Student: What is the starting design, and how does it sit on its target?

The target, a DUF4398 domain-containing protein from Acidobacteriota, possibly just one domain of it: MRRLAISLFLVAVVASTAAARDASVEELKFRLLNAVPQDQPRICMEIAEAQLHNADRLYRDGDIEKARVAVDEIVKYSEQARDSANETKKRLKNVEITVRKIAEKLRDIKRTLAFEDQSSVEQAVQRLEDVRTSLLKRMFSKEKDKKDKDKDKPK

The starting design, a 67-residue minibinder: DDDDDDNENETEEEYLERMKPNVDEYMKELEEMEEDLSEEERERIRDDIYRQLRRLYRERKRRLNQQ

Structure prediction before any mutation:
């Protein structure tokens, strides 16, 4: 009697998991292109979180080059979320809280890396802290109403 | 007009006290968004927010001193 079927099942399961994560990021990028400004901060942070998951896996697998690409995208989309949230005043606290969590996870990842790989993650964390500072400044300015109320101009 | 505080006489302690209600509001929303924050995690986050506010104050003070 043959025992070949067990080996084929194990290979198929591993391959399908990696493909599903890549499709998720591509779908989010497509949604971002079509999003109204008020939704852009949320979608950007979904991309950043998906790429954080990818970076964590890629570092564990020893694929440092692809992990750095994922980390670059974490920063890019966090900065884009910051710009959109600051402009629209939507989701400021949400974006700031999510970026804080991402930075904490990246610090954890950095501690697991060889010394020569830590610098790029440290630079990413610093840029994320700058994102947080910008968002906090917007939130704690408390300028809700425009002070430039129209006064009737004399003729 | 300008939405930033330009009071050059404000101390760091006065700035942080002025911001305290906003920090409290932030912590309230954080608790609504995150289900399982321990007291230790909440305190660490609050300390981090105040650290960032001190950075904002010092950056503002440097800009005002260069005018």
């Amino acid at each position: 009697m043959r025992r070949l079927a067990i080996s084929l099942f194990l290979v198929a399961v591993v391959a399908s998991t990696a493909a599903a994560r890549d499709a998720s990021v591509e779908e989010l990028k497509f949604r971002l292109l079509n999003a109204v400004p008020q939704d852009q901060p949320r979608i950007c942070m979904e991309i950043a979180e998906a790429q954080l998951h990818n970076a964590d896996r890629l570092y564990r697998d020893g694929d440092i080059e692809k992990a750095r690409v994922a980390v670059d995208e974490i920063v890019k989309y966090s900065e884009q979320a910051r710009d959109s949230a600051n402009e629209t005043k939507k989701r400021l606290k949400n974006v700031e809280i999510t970026v804080r969590k991402i930075a904490e996870k990246l610090r954890d990842i950095k501690r697991t890396l060889a010394f020569e790989d830590q610098s790029s993650v440290e630079q990413a964390v610093q840029r994320l802290e700058d994102v947080r500072t910008s968002l906090l400044k917007r939130m704690f300015s408390k300028e809700k109403d425009k002070k430039d109320k129209d006064k009737d101009k004399p003729k | 007009d300008d939405d930033d505080d330009d009071n050059e006489n404000e101390t760091e302690e006065e700035y942080l006290e002025r911001m305290k209600p906003n920090v409290d509001e932030y912590m309230k929303e954080l608790e609504e968004m995150e289900e399982d924050l321990s007291e230790e995690e909440r305190e660490r986050i609050r300390d981090d927010i105040y650290r960032q506010l001190r950075r904002l104050y010092r950056e503002r003070k440097r800009r005002l001193n260069q005018q």

Tutor: Every structure and outcome here is computed by a prediction model, with no binding ever measured. The binder lays two helices against a helical face of the target. Its Met19, Asn22, Val23, Ile49 and Leu53 gather around the target's Phe140, while its Tyr26, Leu30 and Met33 cover the target's Ile97. Salt bridges and hydrogen bonds border these nonpolar contacts.

Student: What happens with E29D and D48K together? The binder's Glu29 rests against the target's Lys93, and its Asp48 forms a salt bridge with the target's Arg132.

Tutor: The modelled interface deteriorates sharply, and no reliable pose emerges. A positive lysine facing Arg132 is a plausible cause, but the two mutations can't be separated.

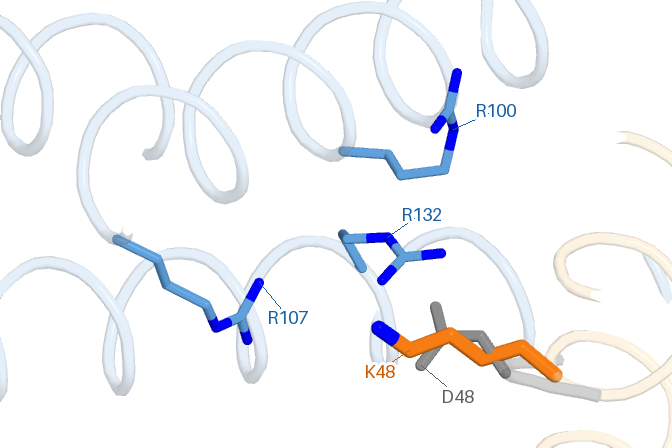
D48K is shown with the target's Arg100, Arg107 and Arg132, with the old side chain gray, the new one orange and target residues blue. In every panel, a dashed line is a polar contact in that particular model; the text follows the consensus of the predictions, so the two can differ.

Student: And E59R? Glu59, on the binder's second helix, has no consistent target contact.

Tutor: This design is predicted to bind more tightly and becomes the running best. Arg59 forms a salt bridge with the target's Asp130, so the charge reversal probably suits that acidic spot. The pose shifts, with the binder's Glu34 gaining a bridge to the target's Lys101 and its Glu25 losing one to Lys93.

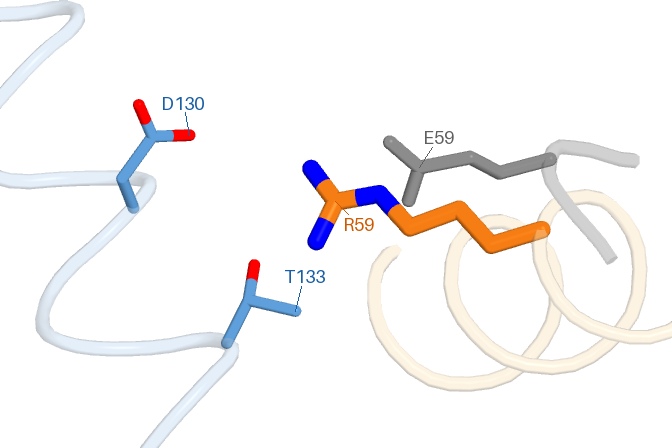
E59R is shown with the target's Asp130 and Thr133.

Student: On that background, what about D2E with R55Y? The binder's Asp2 makes no lasting contact, and its Arg55 hydrogen-bonds to the target's Thr133.

Tutor: Predicted binding is weaker. Glu2 stays free, Tyr55 lies against Thr133 without the hydrogen bond, and the pose moves, breaking Arg59's bridge. Those polar losses may be responsible, though neither mutation is isolated.

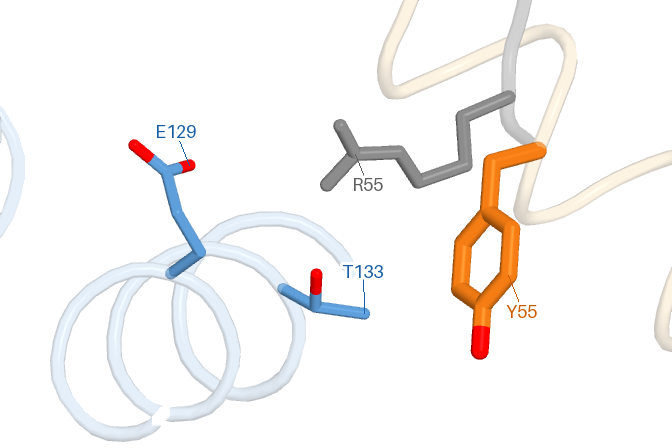
R55Y is shown with the target's Glu129 and Thr133.

Student: How does N22Y fare? The binder's Asn22 leans on the target's Phe140.

Tutor: The design is predicted to bind much more weakly. Tyr22 still touches Phe140, but the binder's Glu34 loses its bridge to Lys101. Perhaps the ring is too bulky here, although the contacts hardly explain so large an effect.

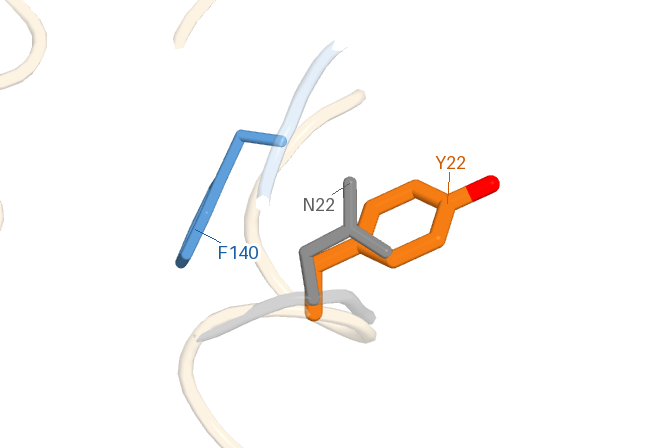
N22Y is shown with the target's Phe140.

Student: And N22E, replacing the same asparagine beside Phe140?

Tutor: The modelled interface deteriorates. Glu22 keeps that contact but lies near the target's Glu143, a likely repulsion. The pose shifts, and the binder's Tyr26, Glu29 and Gln52 lose links to the target's Met139, Lys93 and Glu129, respectively. Both replacements suggest a preference for something small and neutral.

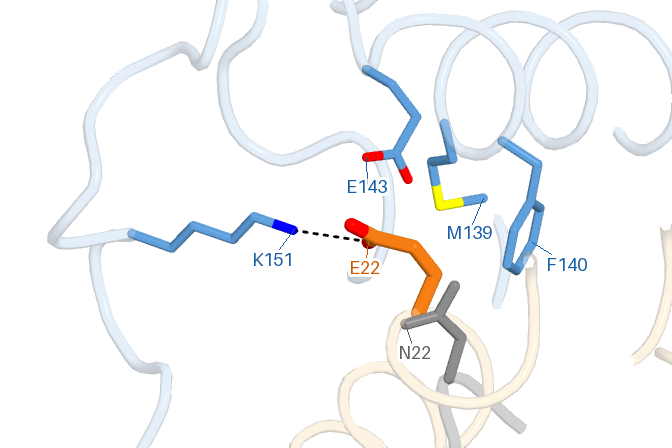
N22E is shown with the target's Met139, Phe140, Glu143 and Lys151.

Student: What of M19L with D48Q? The binder's Met19 touches Phe140, and its Asp48 bridges to Arg132 while lying near the target's negative Glu129.

Tutor: Predicted binding weakens greatly. Leu19 still meets Phe140, but Gln48 only grazes the target's Arg100, Glu104 and Arg132, and Arg59 loses its bridge as the pose moves. I suspect the missing charge at position 48, but Leu19 could contribute.

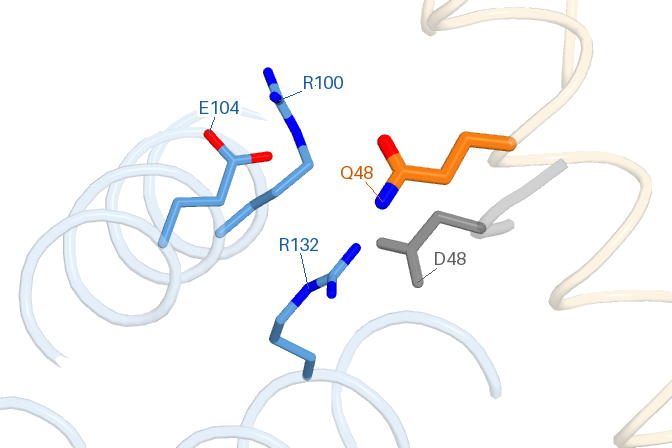
D48Q is shown with the target's Arg100, Glu104 and Arg132.

Student: What does E35W do? Glu35 sits in the loop between the binder's helices, without a regular target contact.

Tutor: The modelled interface deteriorates badly. Trp35 finds no partner either, so the contacts leave this unexplained. A large, exposed aromatic group might disturb the loop.

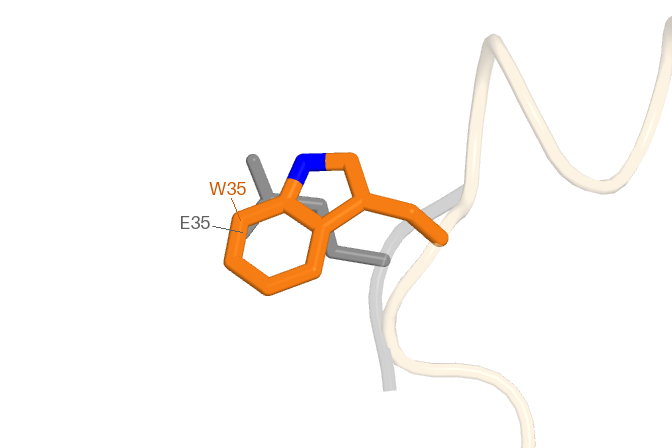
E35W is shown with the old binder laid onto the new pose and no target residue close enough to draw.

Student: How about D5G with Q52N? The binder's Asp5 has no settled contact. Its Gln52 hydrogen-bonds to the target's Glu129 and Thr133 and touches Arg132 and Leu136.

Tutor: This pair is predicted to bind more weakly. Gly5 stays free, Asn52 keeps only Thr133 and Leu136, and the bridges from the binder's Glu34 and Arg59 disappear. Asparagine may be too short to span the site, though the glycine's share is unknown.

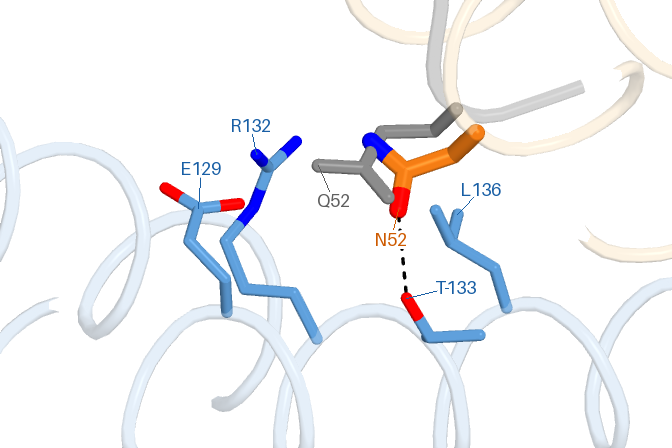
Q52N is shown with the target's Glu129, Arg132, Thr133 and Leu136.

Student: And D2Q, at the binder's Asp2, which has no stable partner?

Tutor: The modelled interface is essentially unchanged, so the running best stays. Gln2 has no stable partner either, which probably makes the charge unimportant.

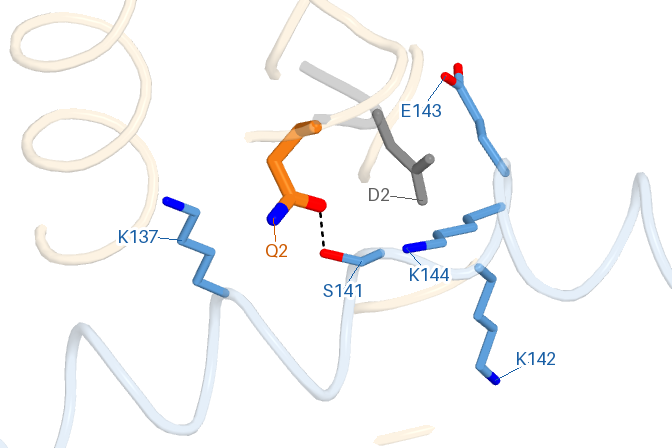
D2Q is shown with the target's Lys137, Ser141, Lys142, Glu143 and Lys144.

Student: What about D48E alone, at the binder aspartate that pairs with Arg132?

Tutor: Weaker binding is predicted. Glu48 keeps the bridge, but the pose shifts. The binder's Glu29 gains contact with the target's Ile97, while the Glu29 and Glu34 salt bridges and Gln52's bond to Glu129 are lost. The extra length seems to be accommodated at the expense of other contacts.

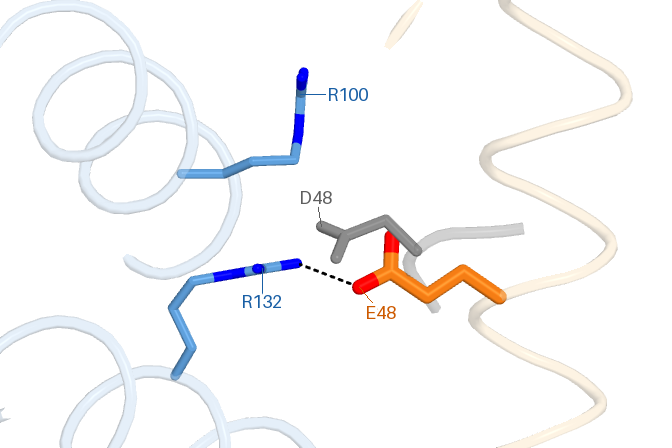
D48E is shown with the target's Arg100 and Arg132.

Student: And R44E? The binder's Arg44 forms a salt bridge with the target's Glu104.

Tutor: Here the modelled interface deteriorates. Glu44 makes no lasting contact, presumably because an acid cannot take over the pairing with Glu104.

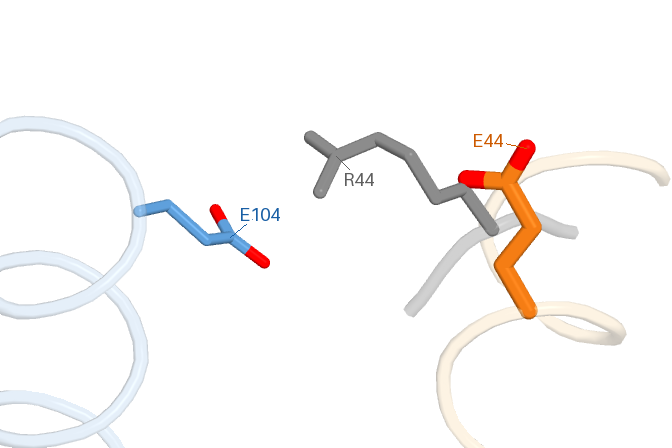
R44E is shown with the target's Glu104.

Student: What does D48N do to the aspartate facing Arg132?

Tutor: It is predicted to bind far more weakly. Asn48 has nearly the same shape, but offers Arg132 only a hydrogen bond. Taken with the other replacements, this suggests that position 48 needs negative charge most, and short reach as well.

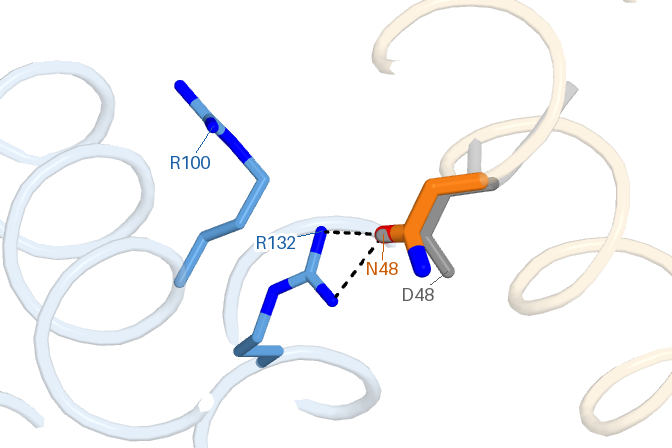
D48N is shown with the target's Arg100 and Arg132.

Student: How does L53E turn out? The binder's Leu53 sits against Phe140.

Tutor: The modelled interface deteriorates severely. Glu53 still touches the ring, and Arg59's bridge is lost. Placing a charge in this nonpolar cluster probably costs it favorable contact with water.

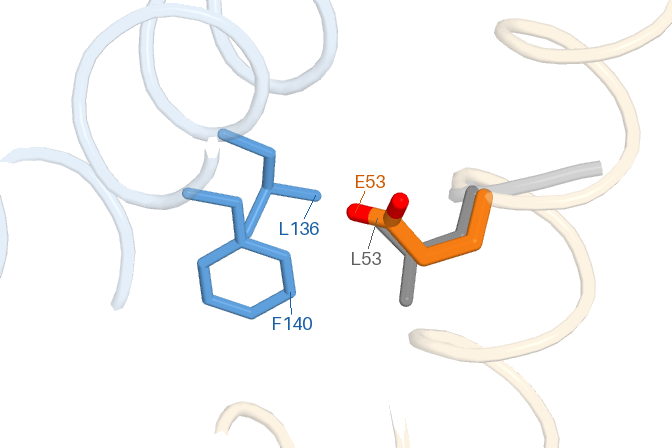
L53E is shown with the target's Leu136 and Phe140.

Student: And L56I? The binder's Leu56 contacts the target's Thr133 and Lys137.

Tutor: The modelled interface improves, making this the running best. Ile56 keeps those contacts and also reaches the target's Leu136. Branching closer to the backbone appears to fit this surface more snugly.

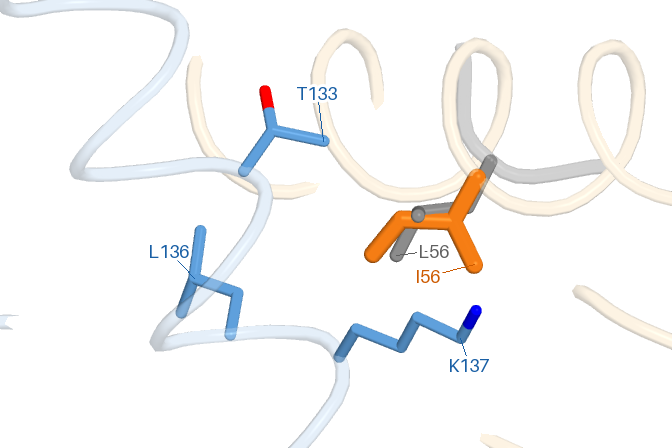
L56I is shown with the target's Thr133, Leu136 and Lys137.

Student: What about D1N? Asp1, at the binder's tip, has no persistent target contact.

Tutor: Predicted binding stays about level, and the mutation isn't kept. Asn1 is also unengaged, so the target probably barely senses the change.

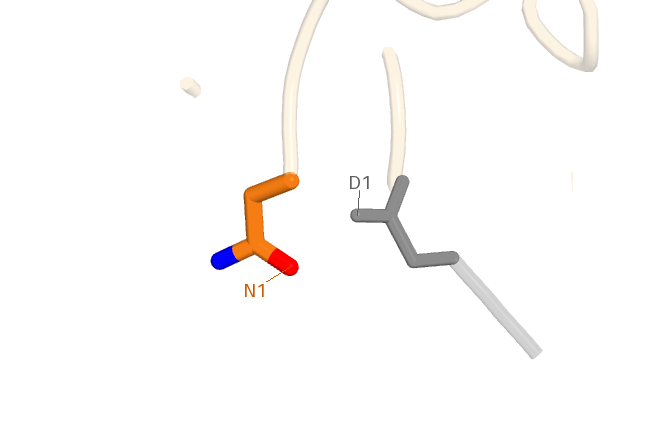
D1N is shown with the old binder laid onto the new pose and no target residue close enough to draw.

Student: What happens with R44E and L53V together? In the current running best, the binder's Arg44 has no consistent contact, and its Leu53 touches Phe140.

Tutor: The design is predicted to bind more tightly, and both mutations enter the running best. Glu44 remains free, Val53 keeps Phe140, and the binder's Ile56 loses touch with Thr133. R44E was unfavorable earlier, but now it has no bridge to break. Valine may fit well while staying nonpolar, though the contacts don't explain the gain and neither mutation can take sole credit.

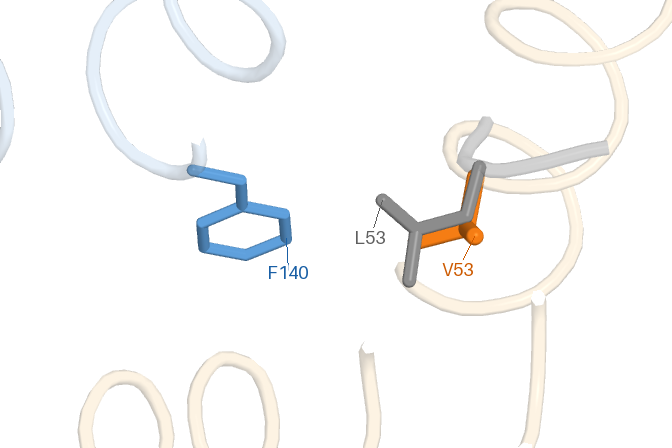
L53V is shown with the target's Phe140.

Student: And M19K, at the binder methionine lying against Phe140?

Tutor: The modelled interface holds about steady, so Met19 stays. Lys19 hydrogen-bonds to the backbone of Phe140, while the binder's Arg55 loses a bond to the backbone of the target's Glu129. The gains and losses may roughly cancel.

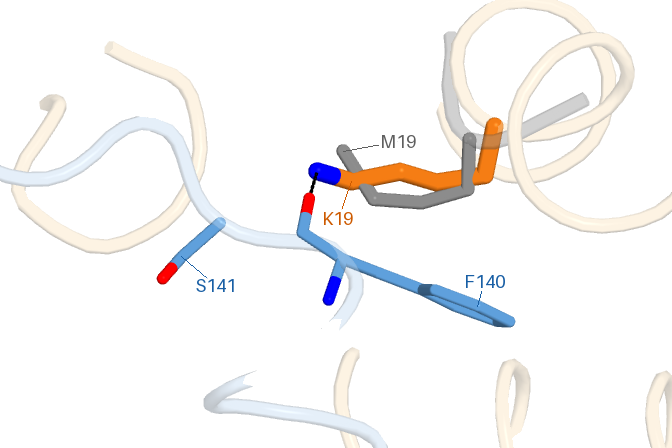
M19K is shown with the target's Phe140 and Ser141.

Student: What does D1N do on this background, where the binder's Asp1 still has no partner?

Tutor: Again predicted binding hardly changes, and it isn't kept. Asn1 finds no partner, consistent with a tip outside the interface.

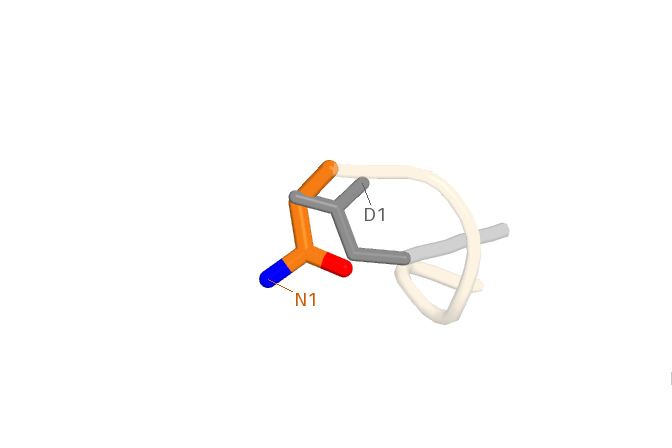
D1N is shown with no target residue close enough to draw.

Student: And D2E alone? The binder's Asp2 now just brushes the target's Lys142.

Tutor: The prediction is much the same, leaving the running best in place. Glu2 grazes the target's Lys137 instead, probably too lightly to matter. That hints that R55Y drove the earlier pair's decline, although the background differed.

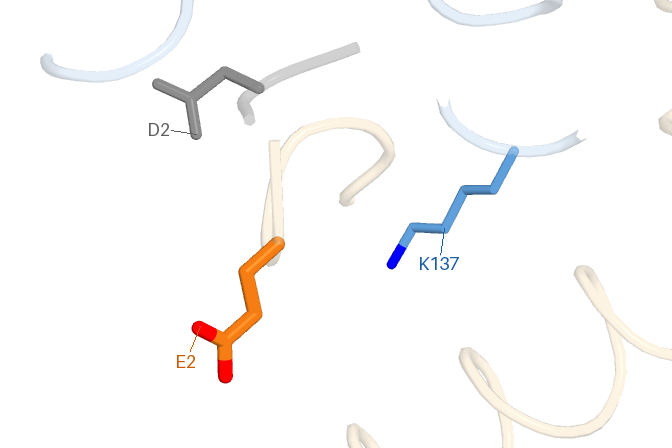
D2E is shown with the target's Lys137, with the old binder laid onto the new pose.

Student: Which design is best overall?

Tutor: The one carrying R44E, L53V, L56I and E59R. Its interface is confidently modelled, and it is predicted to bind much more tightly than the starting design.

Its sequence is: DDDDDDNENETEEEYLERMKPNVDEYMKELEEMEEDLSEEEREEIRDDIYRQVRRIYRRRKRRLNQQ

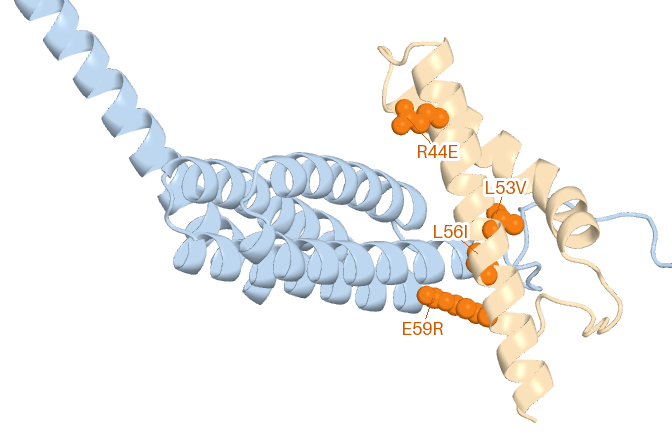
The whole final complex is shown with the target pale blue, the binder pale orange and the side chains that differ from the start as orange spheres.

Student: So what does this target want from a binder?

Tutor: The predictions favor nonpolar cover for the target's Phe140, Leu136 and Ile97. The binder's Met19, Val23, Tyr26, Ile49 and Val53 surround Phe140 alongside a small, neutral Asn22, and its Ile56 meets Leu136. Tyr26 also hydrogen-bonds to the target's Glu96 and joins Leu30 and Met33 over Ile97, though those three binder positions were never varied.

Around that core, the predictions favor matched polar groups: the binder's short, negative Asp48 for the target's Arg132, Arg59 for Asp130, and probably Gln52 and Arg55 for Glu129 and Thr133. The binder's Glu29 and Glu34 pair with the target's Lys93 and Lys101.

They disfavor removing the charge or adding length at binder position 48, an acid at 22 or 53, tyrosine at 22 and tryptophan at 35. Conservative changes to the binder's first two residues appear to matter little.